# Reshaping a nanobody against dimethylarginine dimethylaminohydrolase

Let's begin with the surface our nanobody covers: a patch of loops and neighbouring helical residues, where exposed backbone lies among hydrophobic and charged side chains. It belongs to N(G),N(G)-dimethylarginine dimethylaminohydrolase from Chloroflexota.

Here is the target: MTFSQALLRRPAATMVAGITTAALGLPDYQLALAQHHQYDLALQAAGLTTTVLEALPDFPDSVFVEDCAVLAGSLAVLTRPGAGSRRGEELAIRAALEGIFSQVLQIEAPATLDGGDICQIDDHFLLGVSARTDRAGAEALAALLTEKGFSSEPVDITSWSGILHLKSAINYLGDGMLLVDERLARHPAIARYECILVPQQEAYAANSLRVNDRVLVPAGFSLTQKKISQAGLRTVSLNMSEFQKLDGGLSCLSLRW

And here is the starting nanobody: EVQLVESGGGVVQPGGSLRLSCAASGFTFSDYNLYWYRQAAGIERELIASIKKDGIAQYVDSVKGRFTISRDNSENTMYLQMNSLRAEDTGLYYCAAAFPNDDWYGPVKFYWGQGTLVTVSS

Computed backbone of the complex, before any changes:
């Protein structure tokens, strides 16, 4: 996958009030700002031009911009976040996307959809049905994608213990290859792809991010990083400790096109 | 109508102690998560401790073991006991309150006090 642009949002000082199941302690805001800046620099080093929007203090989770939109060719689809405290974040990025995408549509109430449930594999989209993305939201997105010439299929993840979004457990590395939490390798929608399996003890690293010629990997997950490298992919380690405390991974911090 | 009023700030030598209080009114205190933030000169205010409505307290690493957050729901008051104070603890200390976001629709509104100044100097 080739990207030239990314949209990010600065972490808010209120991020400590964000939604999390991680039980890893409170994020250190100055460290989060430093890690976010290093992530931005890593995207630029991969050839992306980045835009960093100002923090939204009323939205503690707003740094996780991936949940706010789905990008497909010339189409941007504003989501409708499943968590009530996040509703309004998608409207806060509308103006930025309208300056870039010729067509900006949105998921309508009462449907819910988080962008973190949407995994693009070339022209095919896996649509996670979860606590955050309901079946109506997935179906609404599928219709828009079909109209634009893409294919999609739903993946019900509601029984996947400890997994919030589809991309918490599954990410596309290009060339028909998925990075997959080992617990999910046998699922029919996944098993038809070549898989690099993430060991359960490194499950957080399943959210690694392919950008152009490299894969960004969270630091501290050496088994997963080694497996990605052995598959012939260049890796770059980034410190993500403060976002991990909020159940946030590398893909969550940007929208890319 | 929501009010948070901090008190207890002052000047103290390194290694000393202070106890900050935050008196709250205008909302159902027991339903809210509570926070202490501090703002050093030239830095954005940052969280240092939190206490949820169920009483679970959490701390950033720089104050863990030295600071203790507590709440008294019968007095609508939150406290911060600060021990072993260091020069880097100098700053304006704010209390804050927010309704738990997993029980709330729409933006998570933070309510802030005006701050109380803590100066740690030899």
């Amino acid at each position: 996958m080739t990207f030239s642009q990314a949209l990010l949002r600065r972490p808010a000082a209120t991020m400590v009030a964000g939604i999390t199941t991680a039980a890893l302690g409170l994020p250190d805001y100055q460290l989060a700002l430093a890690q976010h800046h290093q992530y931005d620099l890593a995207l630029q080093a991969a050839g992306l031009t980045t835009t960093v929007l100002e923090a939204l203090p009323d939205f503690p989770d707003s740094v996780f911009v991936e949940d706010c939109a789905v990008l497909a060719g010339s189409l941007a689809v504003l989501t409708r976040p499943g968590a009530g405290s996040r509703r309004g974040e998608e409207l806060a990025i509308r103006a930025a996307l309208e300056g870039i995408f010729s067509q900006v549509l949105q998921i309508e109430a009462p449907a819910t959809l988080d962008g973190g449930d949407i995994c693009q594999i070339d022209d095919h989209f896996l649509l996670g049905v979860s606590a955050r993305t309901d079946r109506a939201g997935a179906e609404a997105l599928a219709a828009l994608l079909t109209e634009k010439g893409f294919s999609s299929e739903p993946v019900d993840i509601t029984s996947w213990s400890g997994i919030l979004h589809l991309k918490s457990a599954i990410n596309y590395l290009g060339d028909g290859m998925l990075l997959v939490d080992e617990r999910l390798a046998r699922h029919p929608a996944i098993a038809r792809y070549e898989c690099i399996l993430v060991p359960q003890q490194e499950a957080y690293a399943a959210n690694s991010l392919r950008v152009n010629d490299r894969v960004l990997v969270p630091a501290g997950f050496s088994l997963t990083q080694k497996k990605i490298s052995q598959a012939g992919l260049r890796t770059v380690s980034l410190n993500m400790s403060e976002f991990q405390k909020l159940d946030g991974g590398l893909s969550c911090l940007s929208l890319r096109w | 109508e929501v009010q948070l009023v901090e008190s207890g700030g002052g000047v103290v030598q390194p290694g000393g102690s202070l106890r900050l209080s935050c008196a709250a009114s205008g909302f159902t205190f027991s339903d809210y998560n509570l926070y202490w933030y501090r703002q050093a000169a030239g830095i954005e205010r940052e969280l240092i401790a939190s206490i949820k409505k169920d009483g679970i307290a959490q701390y950033v690493d720089s104050v863990k073991g030295r600071f203790t957050i507590s709440r008294d729901n019968s007095e609508n008051t939150m406290y911060l006991q600060m021990n072993s104070l260091r020069a880097e603890d100098t700053g304006l200390y704010y209390c804050a309150a927010a309704f738990p976001n997993d029980d709330w629709y729409g933006p998570v509104k933070f309510y802030w006090g005006q701050g109380t100044l803590v100066t740690v100097s030899s």

Residues are numbered sequentially along each chain, not by an antibody scheme. Every structure and binding outcome we discuss is computed rather than measured.

At the start, the binder's CDR3 makes backbone-to-backbone hydrogen bonds from W104, G106 and V108 to target S85, G84 and D58, respectively. Binder P107 rests against target D58 and F59, and binder F110 against target T14 and A17. In the framework, Y37 hydrogen-bonds to the backbone of target A13, E44 forms a salt bridge with target R10, and L47 covers target V16 and L26.

Each mutant is built from, and compared with, the best sequence so far, which we call the working design.

## W104Y, G106S and F110I

We first make three CDR3 substitutions, W104Y, G106S and F110I, and the mutant badly underperforms in silico. The original residues hold the backbone of target S85 and G84 and cover T14 and A17. The mutant cannot be placed reliably on the target, so we have no new contacts to read and cannot single out a cause. We keep the starting sequence.

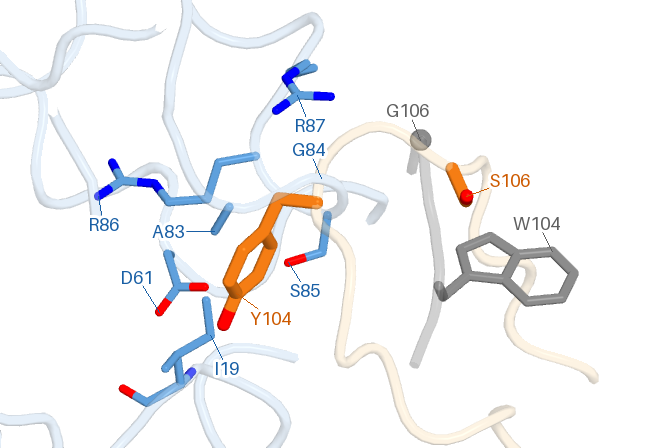
W104Y and G106S laid onto the earlier pose near target I19, G84 and S85, with old side chains gray, new ones orange and target residues blue. Only one of the repeated predictions is pictured each time, with dashes for its possible hydrogen bonds; the discussion ignores those that don't recur across predictions.

## S50R

S50R, in CDR2, is expected to help. Serine only grazes target L26, whereas arginine lies against V16 and L26 and hydrogen-bonds to the V16 backbone. The likely advantage is reach: a long stem meets the hydrophobic side chains while the tip finds a carbonyl. Although binder E44 loses its close fit against target Y29, this becomes the working design.

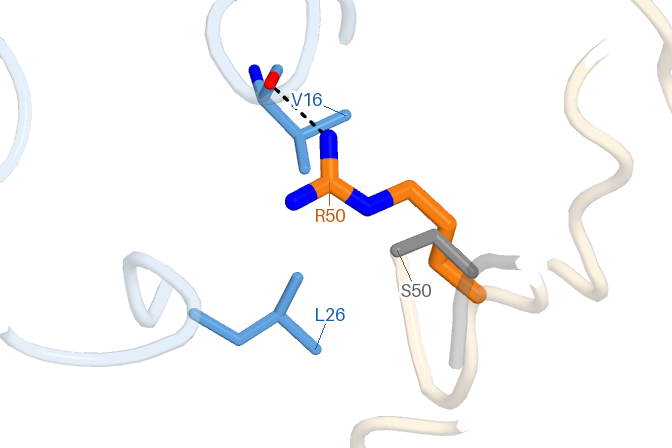
S50R beside target V16 and L26.

## Y105V, V108I and K109H

With Y105V, V108I and K109H in CDR3, the mutant outperforms the working design in silico. Tyrosine 105 only skims target G84 and S85, while valine settles against G84. Isoleucine 108 keeps the backbone bond to target D58 and the contact with P60, and now also reaches S85. Position 109 stays at the fringe of target D58.

Elsewhere, binder E44 regains its fit against target Y29, binder N101 trades a hydrogen bond with target S85 for one with the G18 backbone, and binder W104 makes the backbone bond to S85 that we saw at the start. A snugger loop plausibly explains the gain, though we cannot credit any one substitution. We carry all three forward.

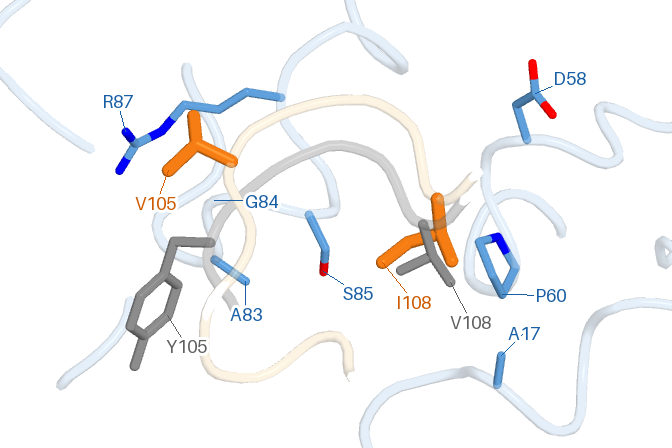
V108I and Y105V with target D58, P60, G84 and S85.

## N101Y, G106E and I108V

Together, N101Y, G106E and I108V are expected to hurt a great deal. In the working design's CDR3, N101 bonds to the backbone of target A17 and G18 and touches I19, G106 bonds to target G84, and I108 meets target D58, P60 and S85. No trustworthy arrangement emerges for the mutant. Earlier designs accommodate valine at 108, so suspicion falls more on the other two substitutions. We keep none.

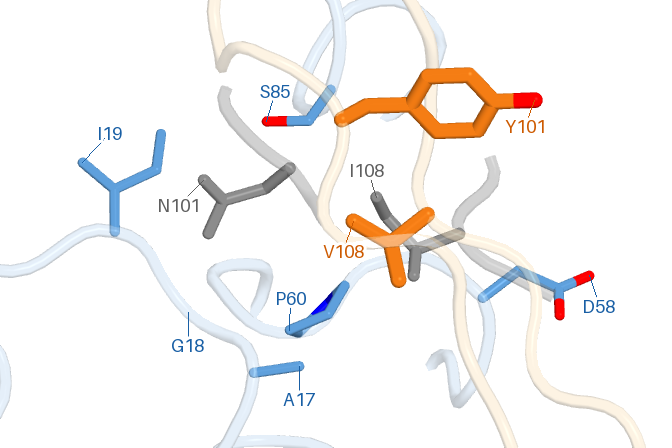
I108V and N101Y with target A17, G18, I19, D58, P60 and S85.

## N101H

N101H alone performs about level with the working design in silico. Histidine preserves this CDR3 position's contact with target I19 but gives up the hydrogen bonds to the A17 and G18 backbone. We can infer that those bonds add little overall, perhaps because water satisfies the same groups. Asparagine stays.

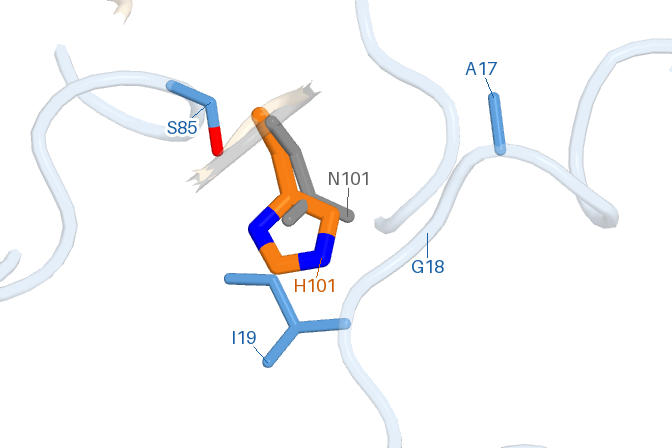
N101H near target A17, G18, I19 and S85.

## I108L and F110V

The CDR3 pair I108L and F110V underperforms by a wide margin in silico. Beforehand, I108 fits against target P60 and S85, and F110 covers target T14 and A17; afterwards, the binder's position is uncertain. Leucine branches at a different carbon and valine is much smaller than phenylalanine, so shape may matter beyond hydrophobicity. The working design is unchanged.

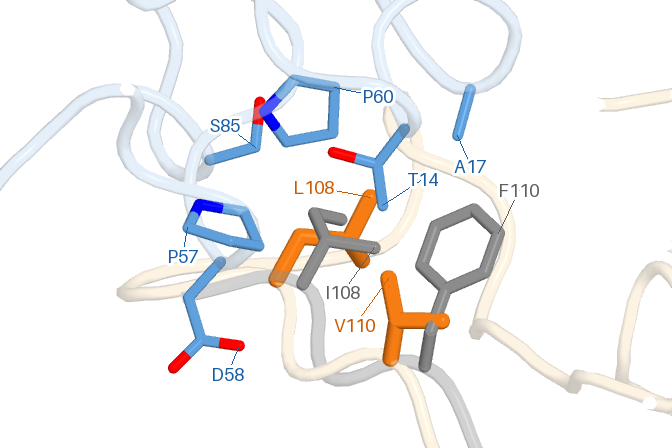
I108L and F110V with target T14, A17, D58, P60 and S85.

## G106I and F110V

Combining G106I with F110V is expected to hurt severely. A branched side chain replaces the glycine that bonds to target G84, and the ring over target T14 and A17 disappears. Crowding at one CDR3 site or a gap at the other could be responsible, but we have no dependable model of the complex to check. We discard both.

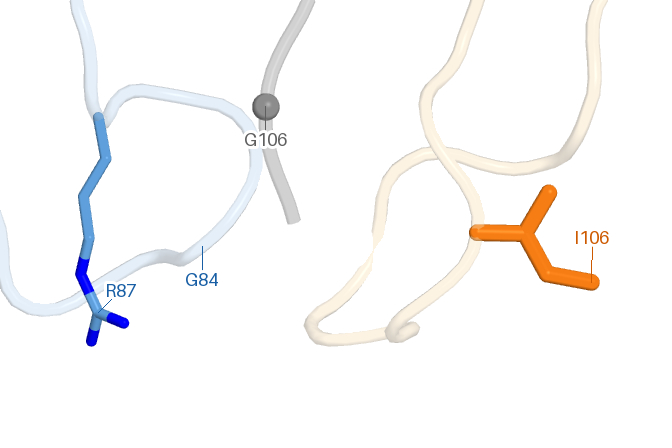
G106I laid onto the earlier pose beside target G84 and R87.

## Y35V, G106H and F110Y

Next come Y35V, G106H and F110Y, which greatly underperform in silico. Y35, in CDR1, leans on target V16, and valine shortens its reach. In CDR3, histidine adds bulk beside target G84, and tyrosine adds a hydroxyl to the ring facing target T14 and A17. The mutant finds no convincing placement, so these effects remain unresolved, and we leave it behind.

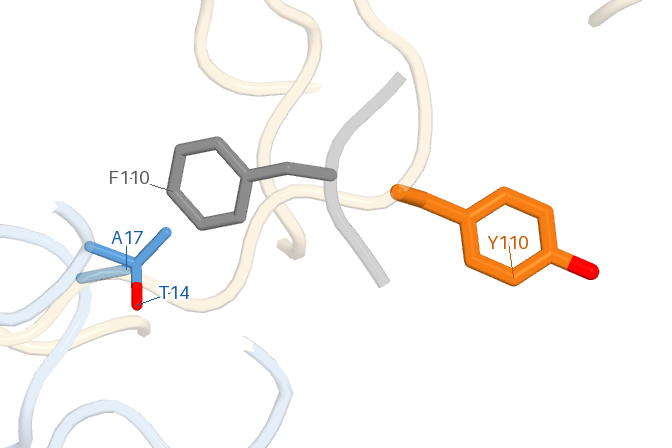
F110Y laid onto the earlier pose beside target T14 and A17.

## Y35M, R50K and V105E

Y35M, R50K and V105E are expected to hurt substantially. Here we can inspect the new contacts. Methionine 35 only brushes target V16, where tyrosine sits firmly. Lysine 50 retains the hydrogen bond to the V16 backbone but loses arginine's close contact with V16 and L26. Glutamate 105 exchanges valine's contact with target G84 for a salt bridge to target R87.

Notice that the new charge pair does not rescue the mutant. Thinner coverage of V16 and L26 is a reasonable explanation, although the substitutions are not tested separately. We retain Y35, R50 and V105.

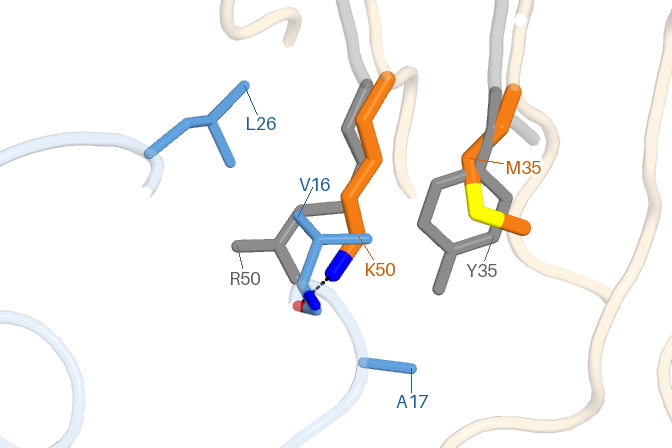
R50K and Y35M with target V16, A17 and L26.

## D31E and P100I

The mutant carrying D31E and P100I outperforms the working design in silico. Position 31, in CDR1, has no persistent target contact with either side chain. Position 100, in CDR3, goes from none to a light touch on target A17, while binder N101 loses its bonds to the A17 and G18 backbone. These contacts do not explain the gain. Removing proline might let the loop relax, but that is conjecture. Both substitutions join the working design.

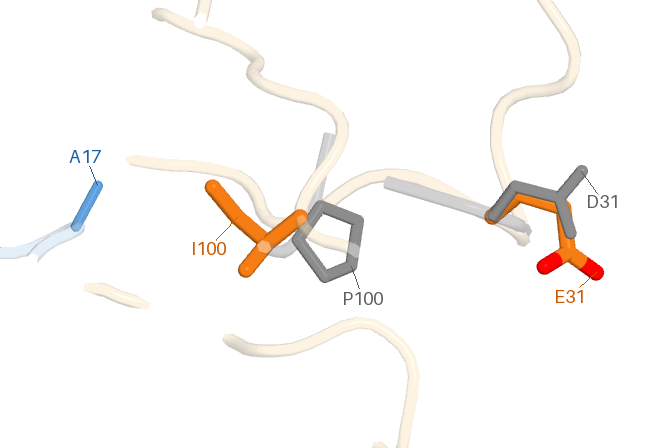
P100I and D31E, shown with target A17.

## P107L

On its own, P107L is expected to hurt sharply. This CDR3 proline nestles against target D58 and F59, between binder residues that bond to the target backbone. With leucine, the complex no longer takes a reliable form. This time we can assign the loss to one substitution: proline probably supplies both a compact contact and a bend that aligns its neighbours. We keep it.

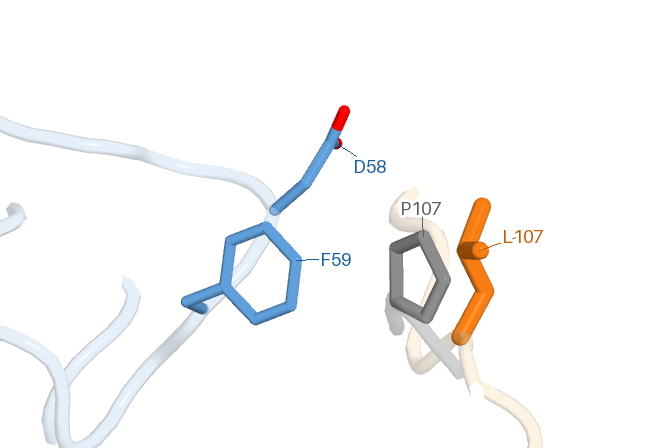
P107L beside target D58 and F59.

## Y59W and I108Y

Y59W with I108Y underperforms heavily in silico. Position 59, in CDR2, has only a glancing contact with target L26 either way. Tyrosine 108 retains the backbone bond to target D58 and still meets P60 and S85. Binder V105 does slip away from target G84, perhaps because a larger ring shifts the loop, but the contacts hardly account for so large a loss. Neither substitution is kept.

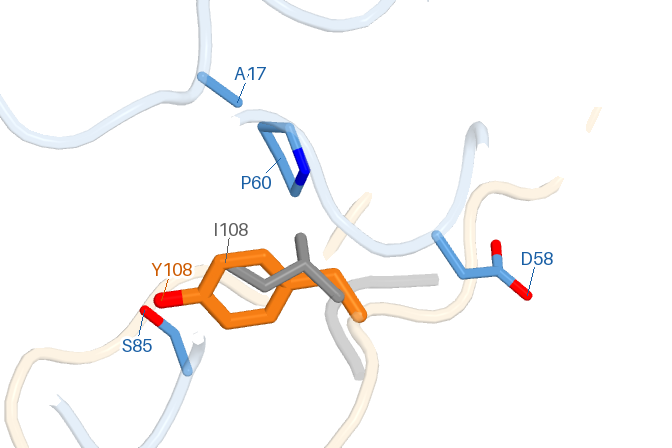
I108Y with target A17, D58, P60 and S85.

## G106D

The single substitution G106D is expected to hurt. Aspartate loses glycine's backbone bond to target G84 and only skirts G84 and S85. Its CDR3 neighbours let go too: V105 leaves target G84, and P107 leaves target D58 and F59.

Binder I100 now presses against target A17, and binder W104 meets target I19 and bonds to the G84 backbone, but that apparently does not compensate. This stretch seems to need glycine's small size or backbone freedom, which also fits the mutants containing serine, glutamate, isoleucine or histidine here. Glycine remains.

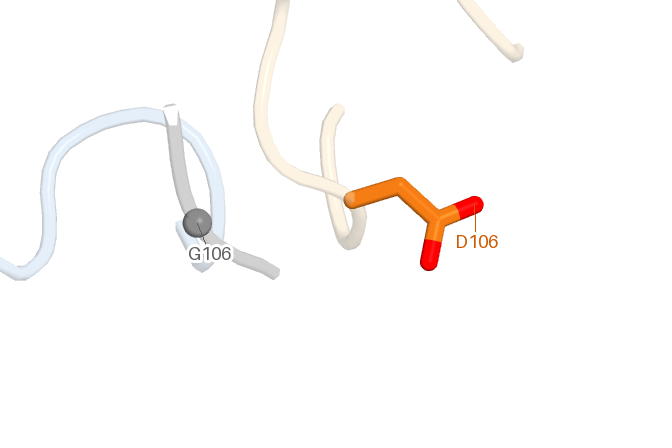
G106D, with the old binder laid onto the new pose.

## Y35S, I100L and I108V

With Y35S, I100L and I108V, the mutant strongly underperforms in silico. Serine removes the CDR1 ring beside target V16, leucine reshapes the CDR3 side chain near target A17, and valine trims the one against target P60 and S85. We get no credible docked structure. Every mutant that replaces Y35 fares poorly, which suggests that its ring matters, but each carries other substitutions too. The working design stands.

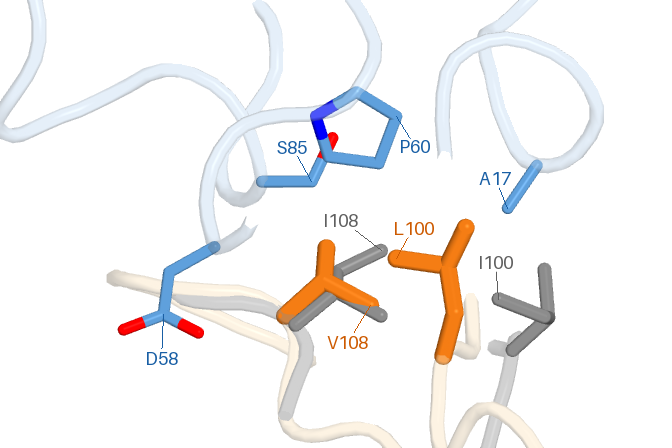
I108V and I100L with target A17, D58, P60 and S85.

## The resulting design

Our best design carries D31E, S50R, P100I, Y105V, V108I and K109H. It far outperforms the start in silico, and its interface is predicted with confidence.

Here is its sequence: EVQLVESGGGVVQPGGSLRLSCAASGFTFSEYNLYWYRQAAGIERELIARIKKDGIAQYVDSVKGRFTISRDNSENTMYLQMNSLRAEDTGLYYCAAAFINDDWVGPIHFYWGQGTLVTVSS

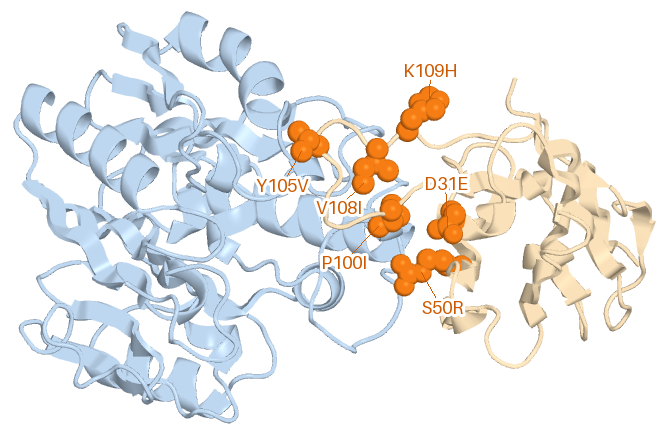
The whole final complex, with the target pale blue, the binder pale orange and side chains that differ from the start as orange spheres.

## What this target wants from a binder

First, the predictions favor a CDR3 that follows the target's backbone, with binder positions 104, 106 and 108 bonding to target S85, G84 and D58. Glycine at 106 and proline at 107 are each supported by a single substitution. Compact, branched hydrophobic residues at 105 and 108 and phenylalanine at 110 are also favored, though that evidence comes from combinations, as it does for E31, I100 and H109.

Second, they favor covering target V16 and L26. Arginine at binder position 50 offers both surface contact and a hydrogen bond to the backbone, alongside aromatic Y35, hydrophobic L47 and Q58. Framework Y37 and E44 add polar links to target A13, R10 and Y29, although neither is varied here.

Finally, the predictions argue against adding a side chain at 106 or replacing P107 and, less directly, against shrinking the rings at 35 and 110 or putting one at 108. They favor preserving the loop's shape and its close hydrophobic contacts over gaining a salt bridge at their expense.